Client: How does a binder grip a surface of small and medium hydrophobic side chains bordered by charges? My target is the dethiobiotin synthetase BioD from a Planctomycetota bacterium.

Target: MVDNWERFEMAGILILGTDTGVGKTVVSCGIIRLLRDQGIEVGAFKPVATGYPPGQHPDILDLANASGKSYEDIACWEGCVPASPSLVARLEGKKLDVNSIAASVVCRLPLSKFNVVEGAGGVLCPLGPRVTVAELAVELALPCILVARRCLGTLNHILLSLEACAFRGLHVAGVVLNAITPPHDIASLEAGSELARLTEVPILAQIGFQANPEMAMSTVDWAAIGNHSGVKK

Starting minibinder: MKKELKELEELVAEFKKGKNYEDVYKLFVFARDNADKSEDDIVEEYSKKYNGGPKEVLKKLVKAFLKLYREKKKK

Predicted structure:
Amino acid sequence: MVDNWERFEMAGILILGTDTGVGKTVVSCGIIRLLRDQGIEVGAFKPVATGYPPGQHPDILDLANASGKSYEDIACWEGCVPASPSLVARLEGKKLDVNSIAASVVCRLPLSKFNVVEGAGGVLCPLGPRVTVAELAVELALPCILVARRCLGTLNHILLSLEACAFRGLHVAGVVLNAITPPHDIASLEAGSELARLTEVPILAQIGFQANPEMAMSTVDWAAIGNHSGVKK
Amino acid sequence: MKKELKELEELVAEFKKGKNYEDVYKLFVFARDNADKSEDDIVEEYSKKYNGGPKEVLKKLVKAFLKLYREKKKK
Repeated sequence: MVDNWERFEMAGILILGTDTGVGKTVVSCGIIRLLRDQGIEVGAFKPVATGYPPGQHPDILDLANASGKSYEDIACWEGCVPASPSLVARLEGKKLDVNSIAASVVCRLPLSKFNVVEGAGGVLCPLGPRVTVAELAVELALPCILVARRCLGTLNHILLSLEACAFRGLHVAGVVLNAITPPHDIASLEAGSELARLTEVPILAQIGFQANPEMAMSTVDWAAIGNHSGVKK
Repeated sequence: MKKELKELEELVAEFKKGKNYEDVYKLFVFARDNADKSEDDIVEEYSKKYNGGPKEVLKKLVKAFLKLYREKKKK
């Protein structure tokens, strides 16, 4: 891997997905627990969350359990309707401003020694007109981890996501593959090896169906990954 | 903490420099790690290490951030 990214004292990782439901929260919580087992105080954030009443988002509840942080410390913008944040903002009359959300997160990042920030939906999840989660990622400037399902079609979704990130100068430090169902088909079984032939972005971990995420990710130095800028200078 | 956070968020959004929040984050980490020093000393040392921008702007940001940081550590 060619390292063109400036090293400095950024201590955090942004978790992106190829889509909703790929296992971002499983990965986020696993990383948080691994780092906390090393004695590191870890902050957690879910800057944009939809589909549940405020205070009740299951991803935020899981992040709170993993990090020991309160729901209030993790949450930022929440809407109830189960739809893309851009639509939810319009339907509920709630302004969603990526700049304000980024400011809220950035002000709180230094309150912990390391941070795990979890995106909403996929990389291009709409937050507003011509604004997606990828634009939030640029504002936060954290190195990114891309989470994808081990399933038929995942290679296309990963490559599309990587192109969207590269177009914006985002540093994707690696991919984590997550098996939501048993990987019985050839596409699922071979996803990791084929992806390795298709991109130079490393495959950092593959989480098996119902496997322990911490065990599957334990060989990765997550603290080192988070010690870089997430954007090209 | 809510009050301190909202004040800081508004200040940061208004005085943002560069294309993203990376420089704001660097400033706040520096302030956190030097929280035992005076605000003037923190700004002077930060400016020597980094380009920084106008010291009066940096001082406003550092003061507001340290207020939040100290309130958080009381809990």

Consultant: It has to cover nonpolar surface while leaving charged groups with water or a partner. All structures and effects here are a model's predictions, plausible but untested. Mutations are always in the binder, and I mark target residues as such.

Client: Take N to K at position 20 and Y to N at 25. N20 touches target E139; Y25 lies against target M10, L109 and P110.

Consultant: That is expected to hurt. K20 has no steady partner and N25 keeps only target M10, probably because it is too small and polar to replace the ring.

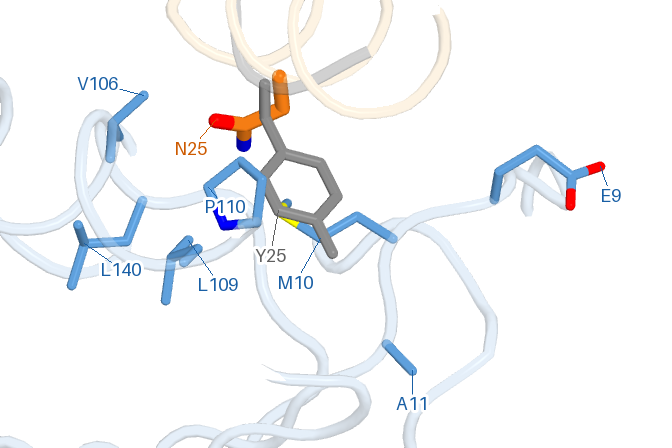
Y to N at position 25 (old side chain gray, new orange), with target residues including M10, L109 and P110 in blue. Here and below, any dashes link polar atoms that lie close in one sampled model; some don't hold up in repeat predictions, and the text doesn't count them.

Client: What about Y to F at position 21 and K to Y at 72? Y21 contacts target A102, A103, V106 and E139 and hydrogen-bonds to N99; K72 pairs with target D73 and touches L111.

Consultant: This is predicted to be advantageous and becomes the parent sequence. F21 keeps the packing without the bonds to target N99, suggesting the hydroxyl is dispensable. Y72 stays on target L111 and trades the salt bridge for a hydrogen bond to target K69. Either mutation could be responsible.

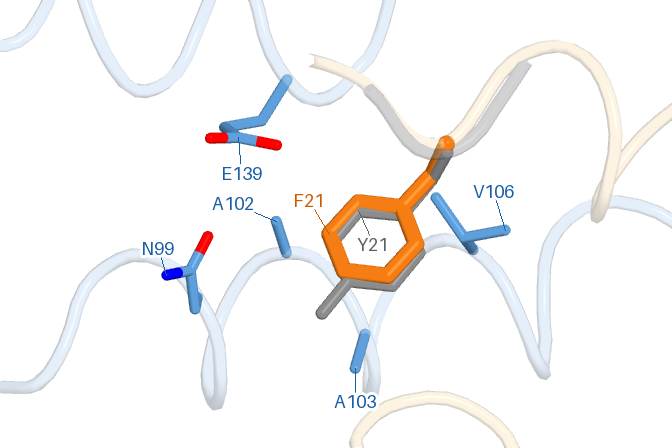
Y to F at position 21, with target N99, A102, A103, V106 and E139.

Client: And L to M at position 8, V to T at 24, Y to D at 25 and F to L at 28? The old residues collectively cover target M10, V106, C107, L109 and P110.

Consultant: The variant is predicted to be severely damaging. M8 keeps target C107, but T24 loses target V106, D25 retains only target M10, and L28 only target P110. Putting polar groups against hydrophobic surface is the likely cost.

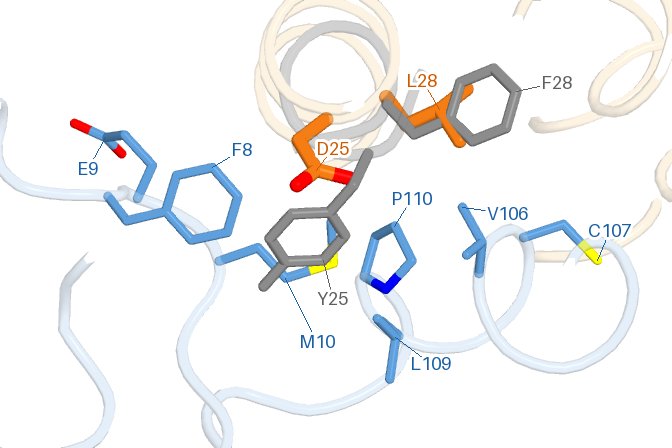
Y to D at position 25 and F to L at 28, with target M10, C107, L109 and P110.

Client: K to M at position 26 and L to I at 68? K26 rests on target F8; L68 grazes target C107 and L111.

Consultant: The pair is expected to hurt. M26 still meets target F8 and I68 packs against target L111, so the contacts don't explain it.

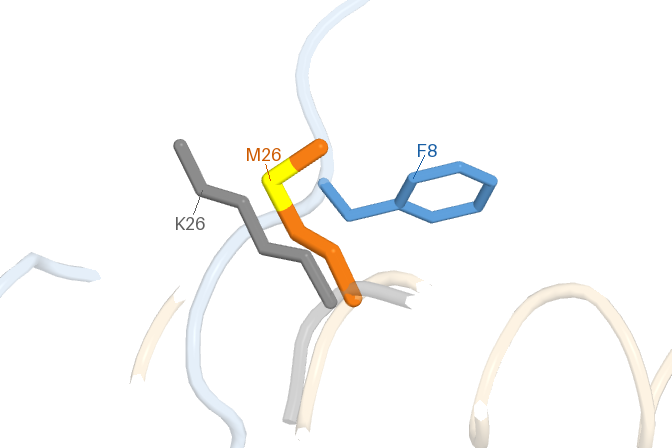
K to M at position 26, with target F8.

Client: Consider A to I at position 13, K to Y at 19, K to L at 37 and K to V at 55. Only K19 even brushes the target, at V138 and E139.

Consultant: These are predicted to be tolerated, and the parent sequence stays. I13 reaches target S100 and A103, but N20's contact and F21's backbone bond with target E139 disappear, perhaps cancelling the gain.

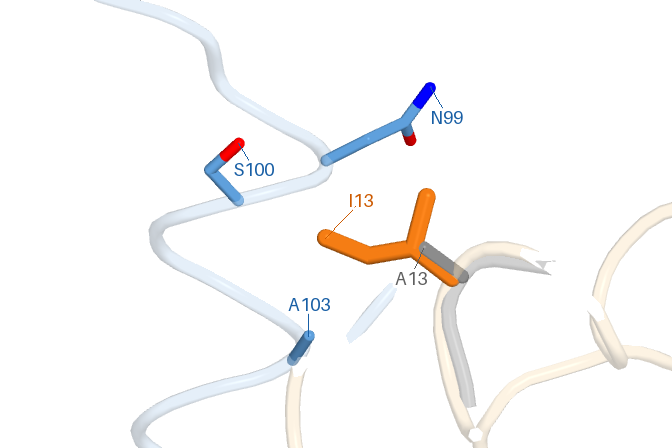
A to I at position 13, with target S100 and A103.

Client: F to E at position 28 and F to Y at 65? Both rings touch target P110, and F28 also meets target C107.

Consultant: That is expected to hurt badly. Both replacements reach target P110, but the binder shifts, and Y25 and V29 lose it. A carboxylate on nonpolar surface is a plausible cause, though the added hydroxyl may contribute.

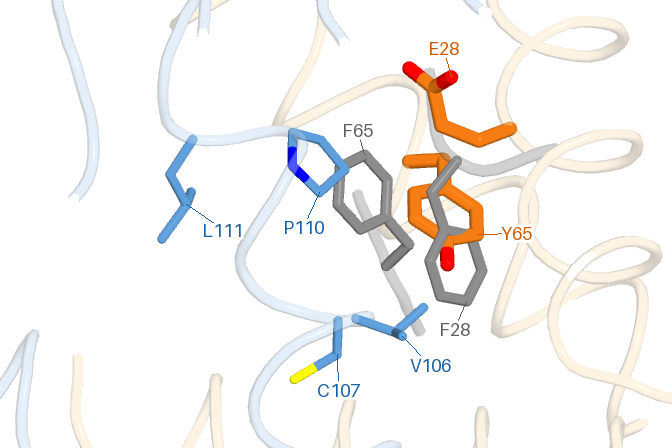
F to E at position 28 and F to Y at 65, with target C107 and P110.

Client: Now L to F at position 5, E to L at 22, D to N at 33 and F to V at 65. L5 touches target R108, E22 target F8, A141 and S229, and F65 target P110; D33 skims target K113.

Consultant: Together they are predicted to be very damaging. F5 adds target C107, L22 adds target M10 but loses a hydrogen bond, and N33 bonds to target E9. However, V65 and V29 both leave target P110, which may outweigh those additions.

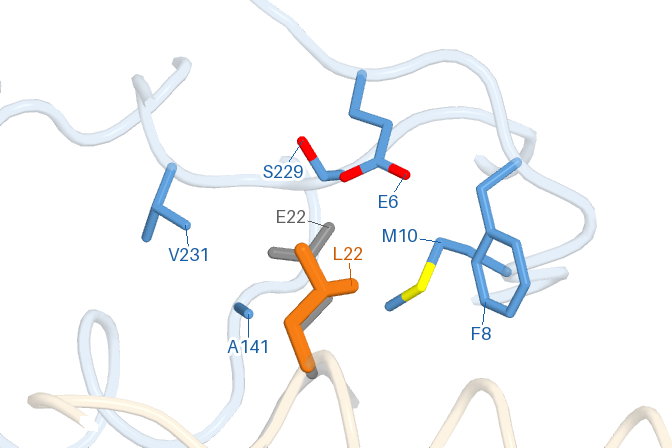
E to L at position 22, with target F8, M10, A141 and S229.

Client: Suppose E to L at position 22 comes with N to T at 20, F to L at 28 and V to A at 62. N20 meets target E139, F28 target C107 and P110, and V62 nothing steadily.

Consultant: This combination is predicted to be tolerated, without replacing the parent sequence. T20 moves to target V138, L22 makes only glancing contact, and L28 keeps target P110. Leucine at 22 or 28 therefore seems insufficient to explain the earlier large losses.

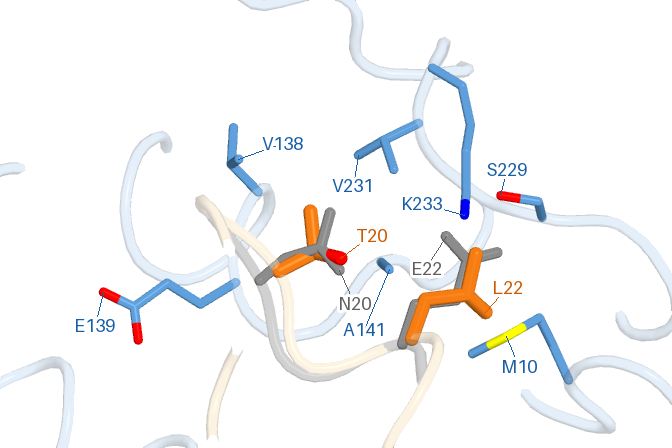
E to L at position 22 and N to T at 20, with target V138, E139, A141 and S229.

Client: K to S at position 2, K to H at 16, F to L at 21 and F to I at 28? K2 grazes target E72, K16 bonds to target N99 and E139, and the rings lie along the target helix from A102 to P110.

Consultant: The predicted effect is damaging. L21 and I28 keep their packing partners, but L21 loses the backbone bond to target E139, and H16 makes just a hydrogen bond to that glutamate. Weaker polar anchoring or smaller side chains could be responsible.

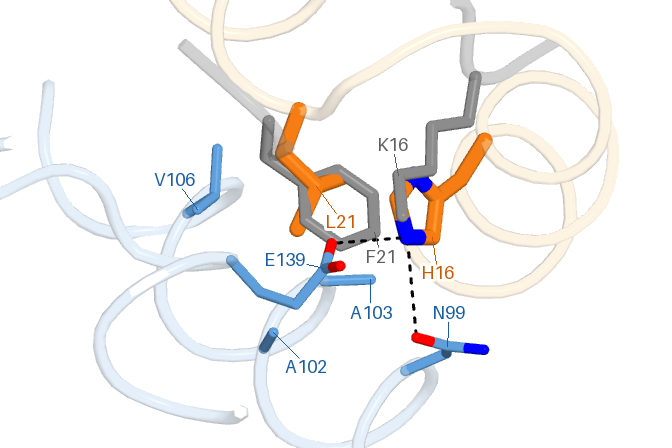
F to L at position 21 and K to H at 16, with target N99, V106 and E139.

Client: How about E to D at position 9, F to Y at 21, Y to N at 25 and K to E at 75? E9 bonds to target S104, K75 pairs with target D73, and the rings cover target residues including V106 and P110.

Consultant: It is expected to hurt greatly. Y21 regains target N99, but D9 loses its hydrogen bond, N25 keeps only target M10, and E75 loses the salt bridge. Shortened side chains and a reversed charge probably compound one another.

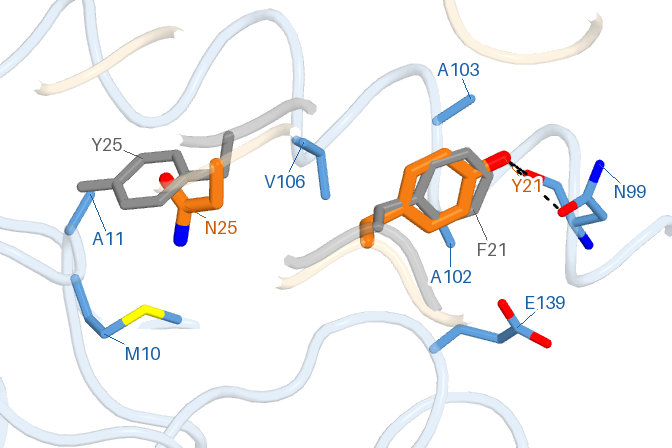
F to Y at position 21 and Y to N at 25, with target M10, N99 and V106.

Client: V to A at position 12, A to I at 13, E to L at 45 and K to R at 75? V12 touches target A103 and C107, K75 pairs with target D73, and the others lack steady partners.

Consultant: This variant is expected to help, and it becomes the parent sequence. I13 takes over target A103 as A12 recedes, R75 keeps the salt bridge, and L45 makes no steady contact. R32 also settles against target P110. Repacking may explain the gain, but no mutation is isolated.

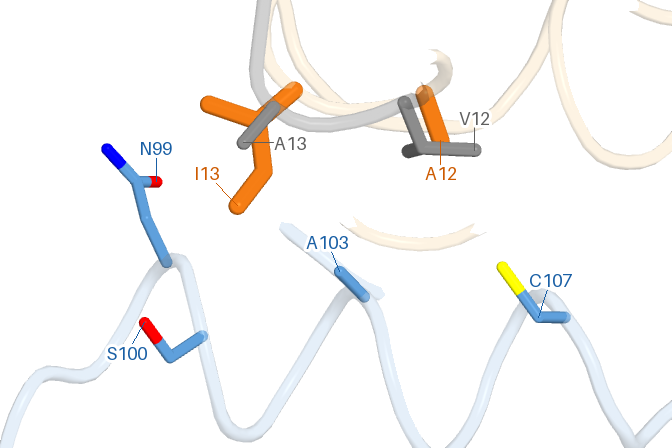
V to A at position 12 and A to I at 13, with target A103 and C107.

Client: Then F to T at position 21, V to I at 24, F to V at 65 and R to Q at 75? F21 and V24 share target V106, F65 touches target P110, and R75 pairs with target D73.

Consultant: These are predicted to be highly damaging. T21 loses target A102 and A103, I24 only skims target V106, and V65 and Q75 disengage. Removing two rings and a salt bridge likely loosens several parts of the interface.

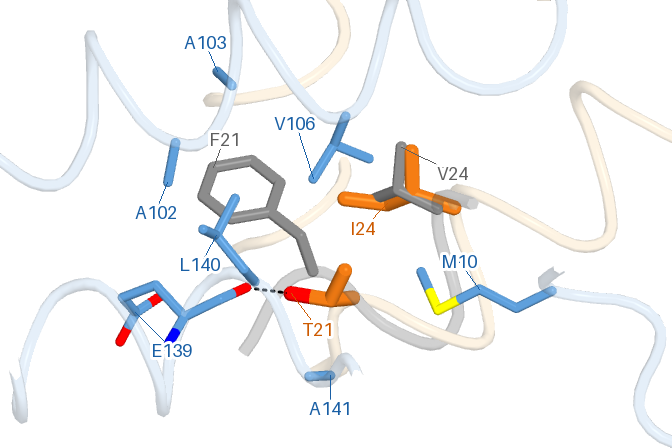
F to T at position 21 and V to I at 24, with target A102, A103, V106 and A141.

Client: N to H at position 20, D to I at 33, Y to D at 50 and Y to A at 69? N20 touches target E139, Y50 target E9 and Y69 target L111; D33 has no steady partner.

Consultant: That set is expected to hurt. H20 adds target V231 and I33 brushes target F8, but D50 loses target E9, possibly through repulsion, and A69 hardly reaches target L111. The missing tyrosines may matter most.

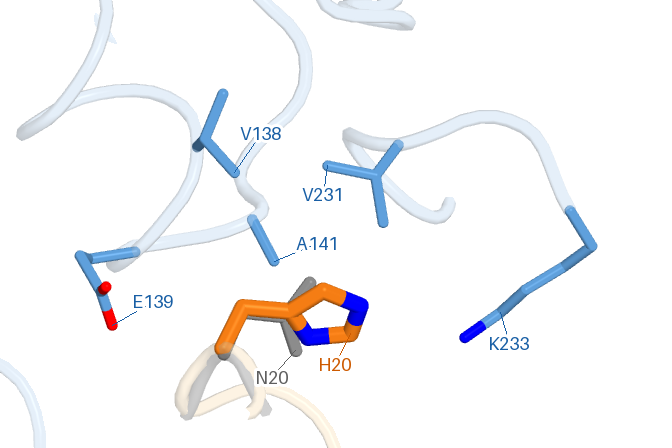
N to H at position 20, with target E139 and V231.

Client: K to M at position 19 and F to R at 21? K19 grazes target E139; F21 contacts target A102, A103, V106 and E139.

Consultant: The two are predicted to be damaging. M19 has no steady contact. R21 bonds to the backbone of target N99 but loses target E139 despite their opposite charges, suggesting that shape matters more than charge here.

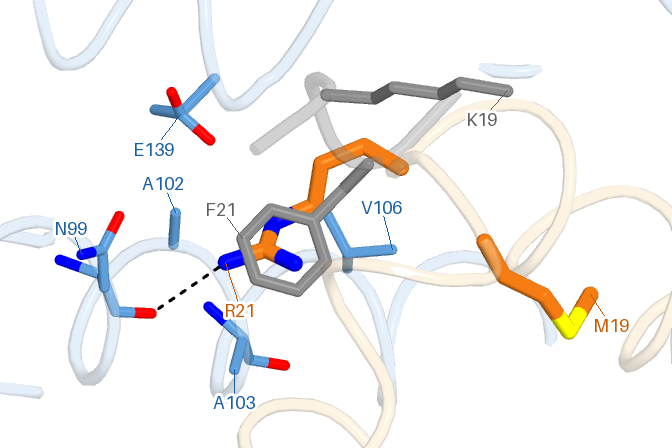
F to R at position 21 and K to M at 19, with target N99, V106 and E139.

Client: N to S at position 20 and V to A at 29? The old residues touch target E139 and P110, respectively.

Consultant: The pair is predicted to be tolerated, and the parent sequence stands. S20 loses its contact and A29 only brushes target P110, so these contacts appear secondary.

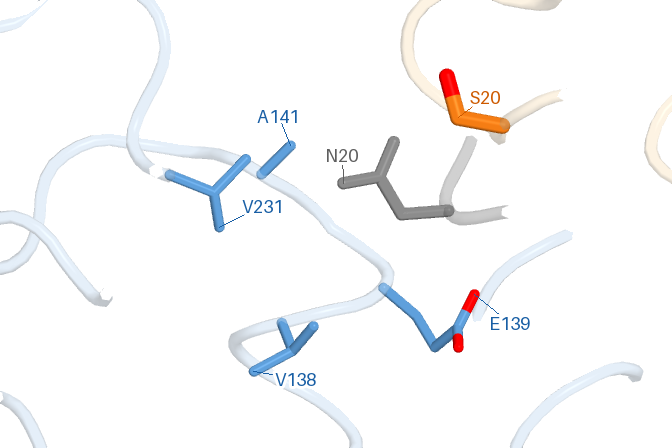
N to S at position 20, with target V138 and E139.

Client: Which design comes out best?

Consultant: The one carrying A12, I13, F21, L45, Y72 and R75. It is predicted to be far better than the start, with a confidently modelled interface.

Final sequence: MKKELKELEELAIEFKKGKNFEDVYKLFVFARDNADKSEDDIVELYSKKYNGGPKEVLKKLVKAFLKLYREYKKR

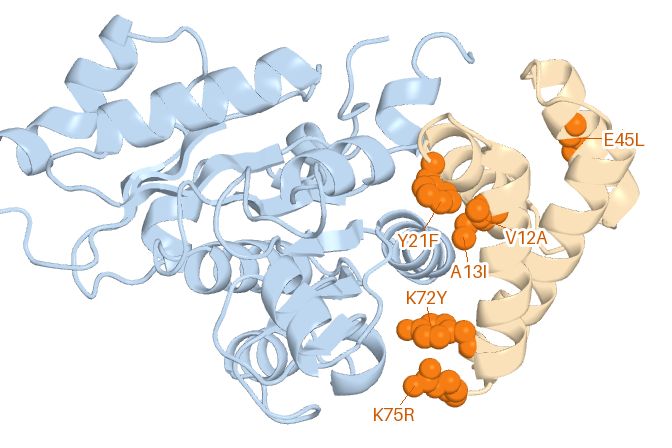
The final complex, with the target pale blue, the binder pale orange and side chains that differ from the start as orange spheres.

Client: So what does this target want?

Consultant: The predictions favor broad hydrophobic coverage: F21 over target A102, A103 and V106, Y25 across target M10, L109 and P110, and F65 with a nonpolar residue at 28 against target P110. I13 on target A103, and Y69 and Y72 on target L111, extend that surface. Around it they favor polar partners with enough reach: E9 for target S104, K16 for target N99 and E139, and a positive residue at 75 for target D73.

Positions 20, 22 and 29 seem more forgiving. The predictions disfavor small polar or charged replacements at 21, 25 and 28, and valine at 65. Because the mutations come in groups, each of these preferences remains an inference.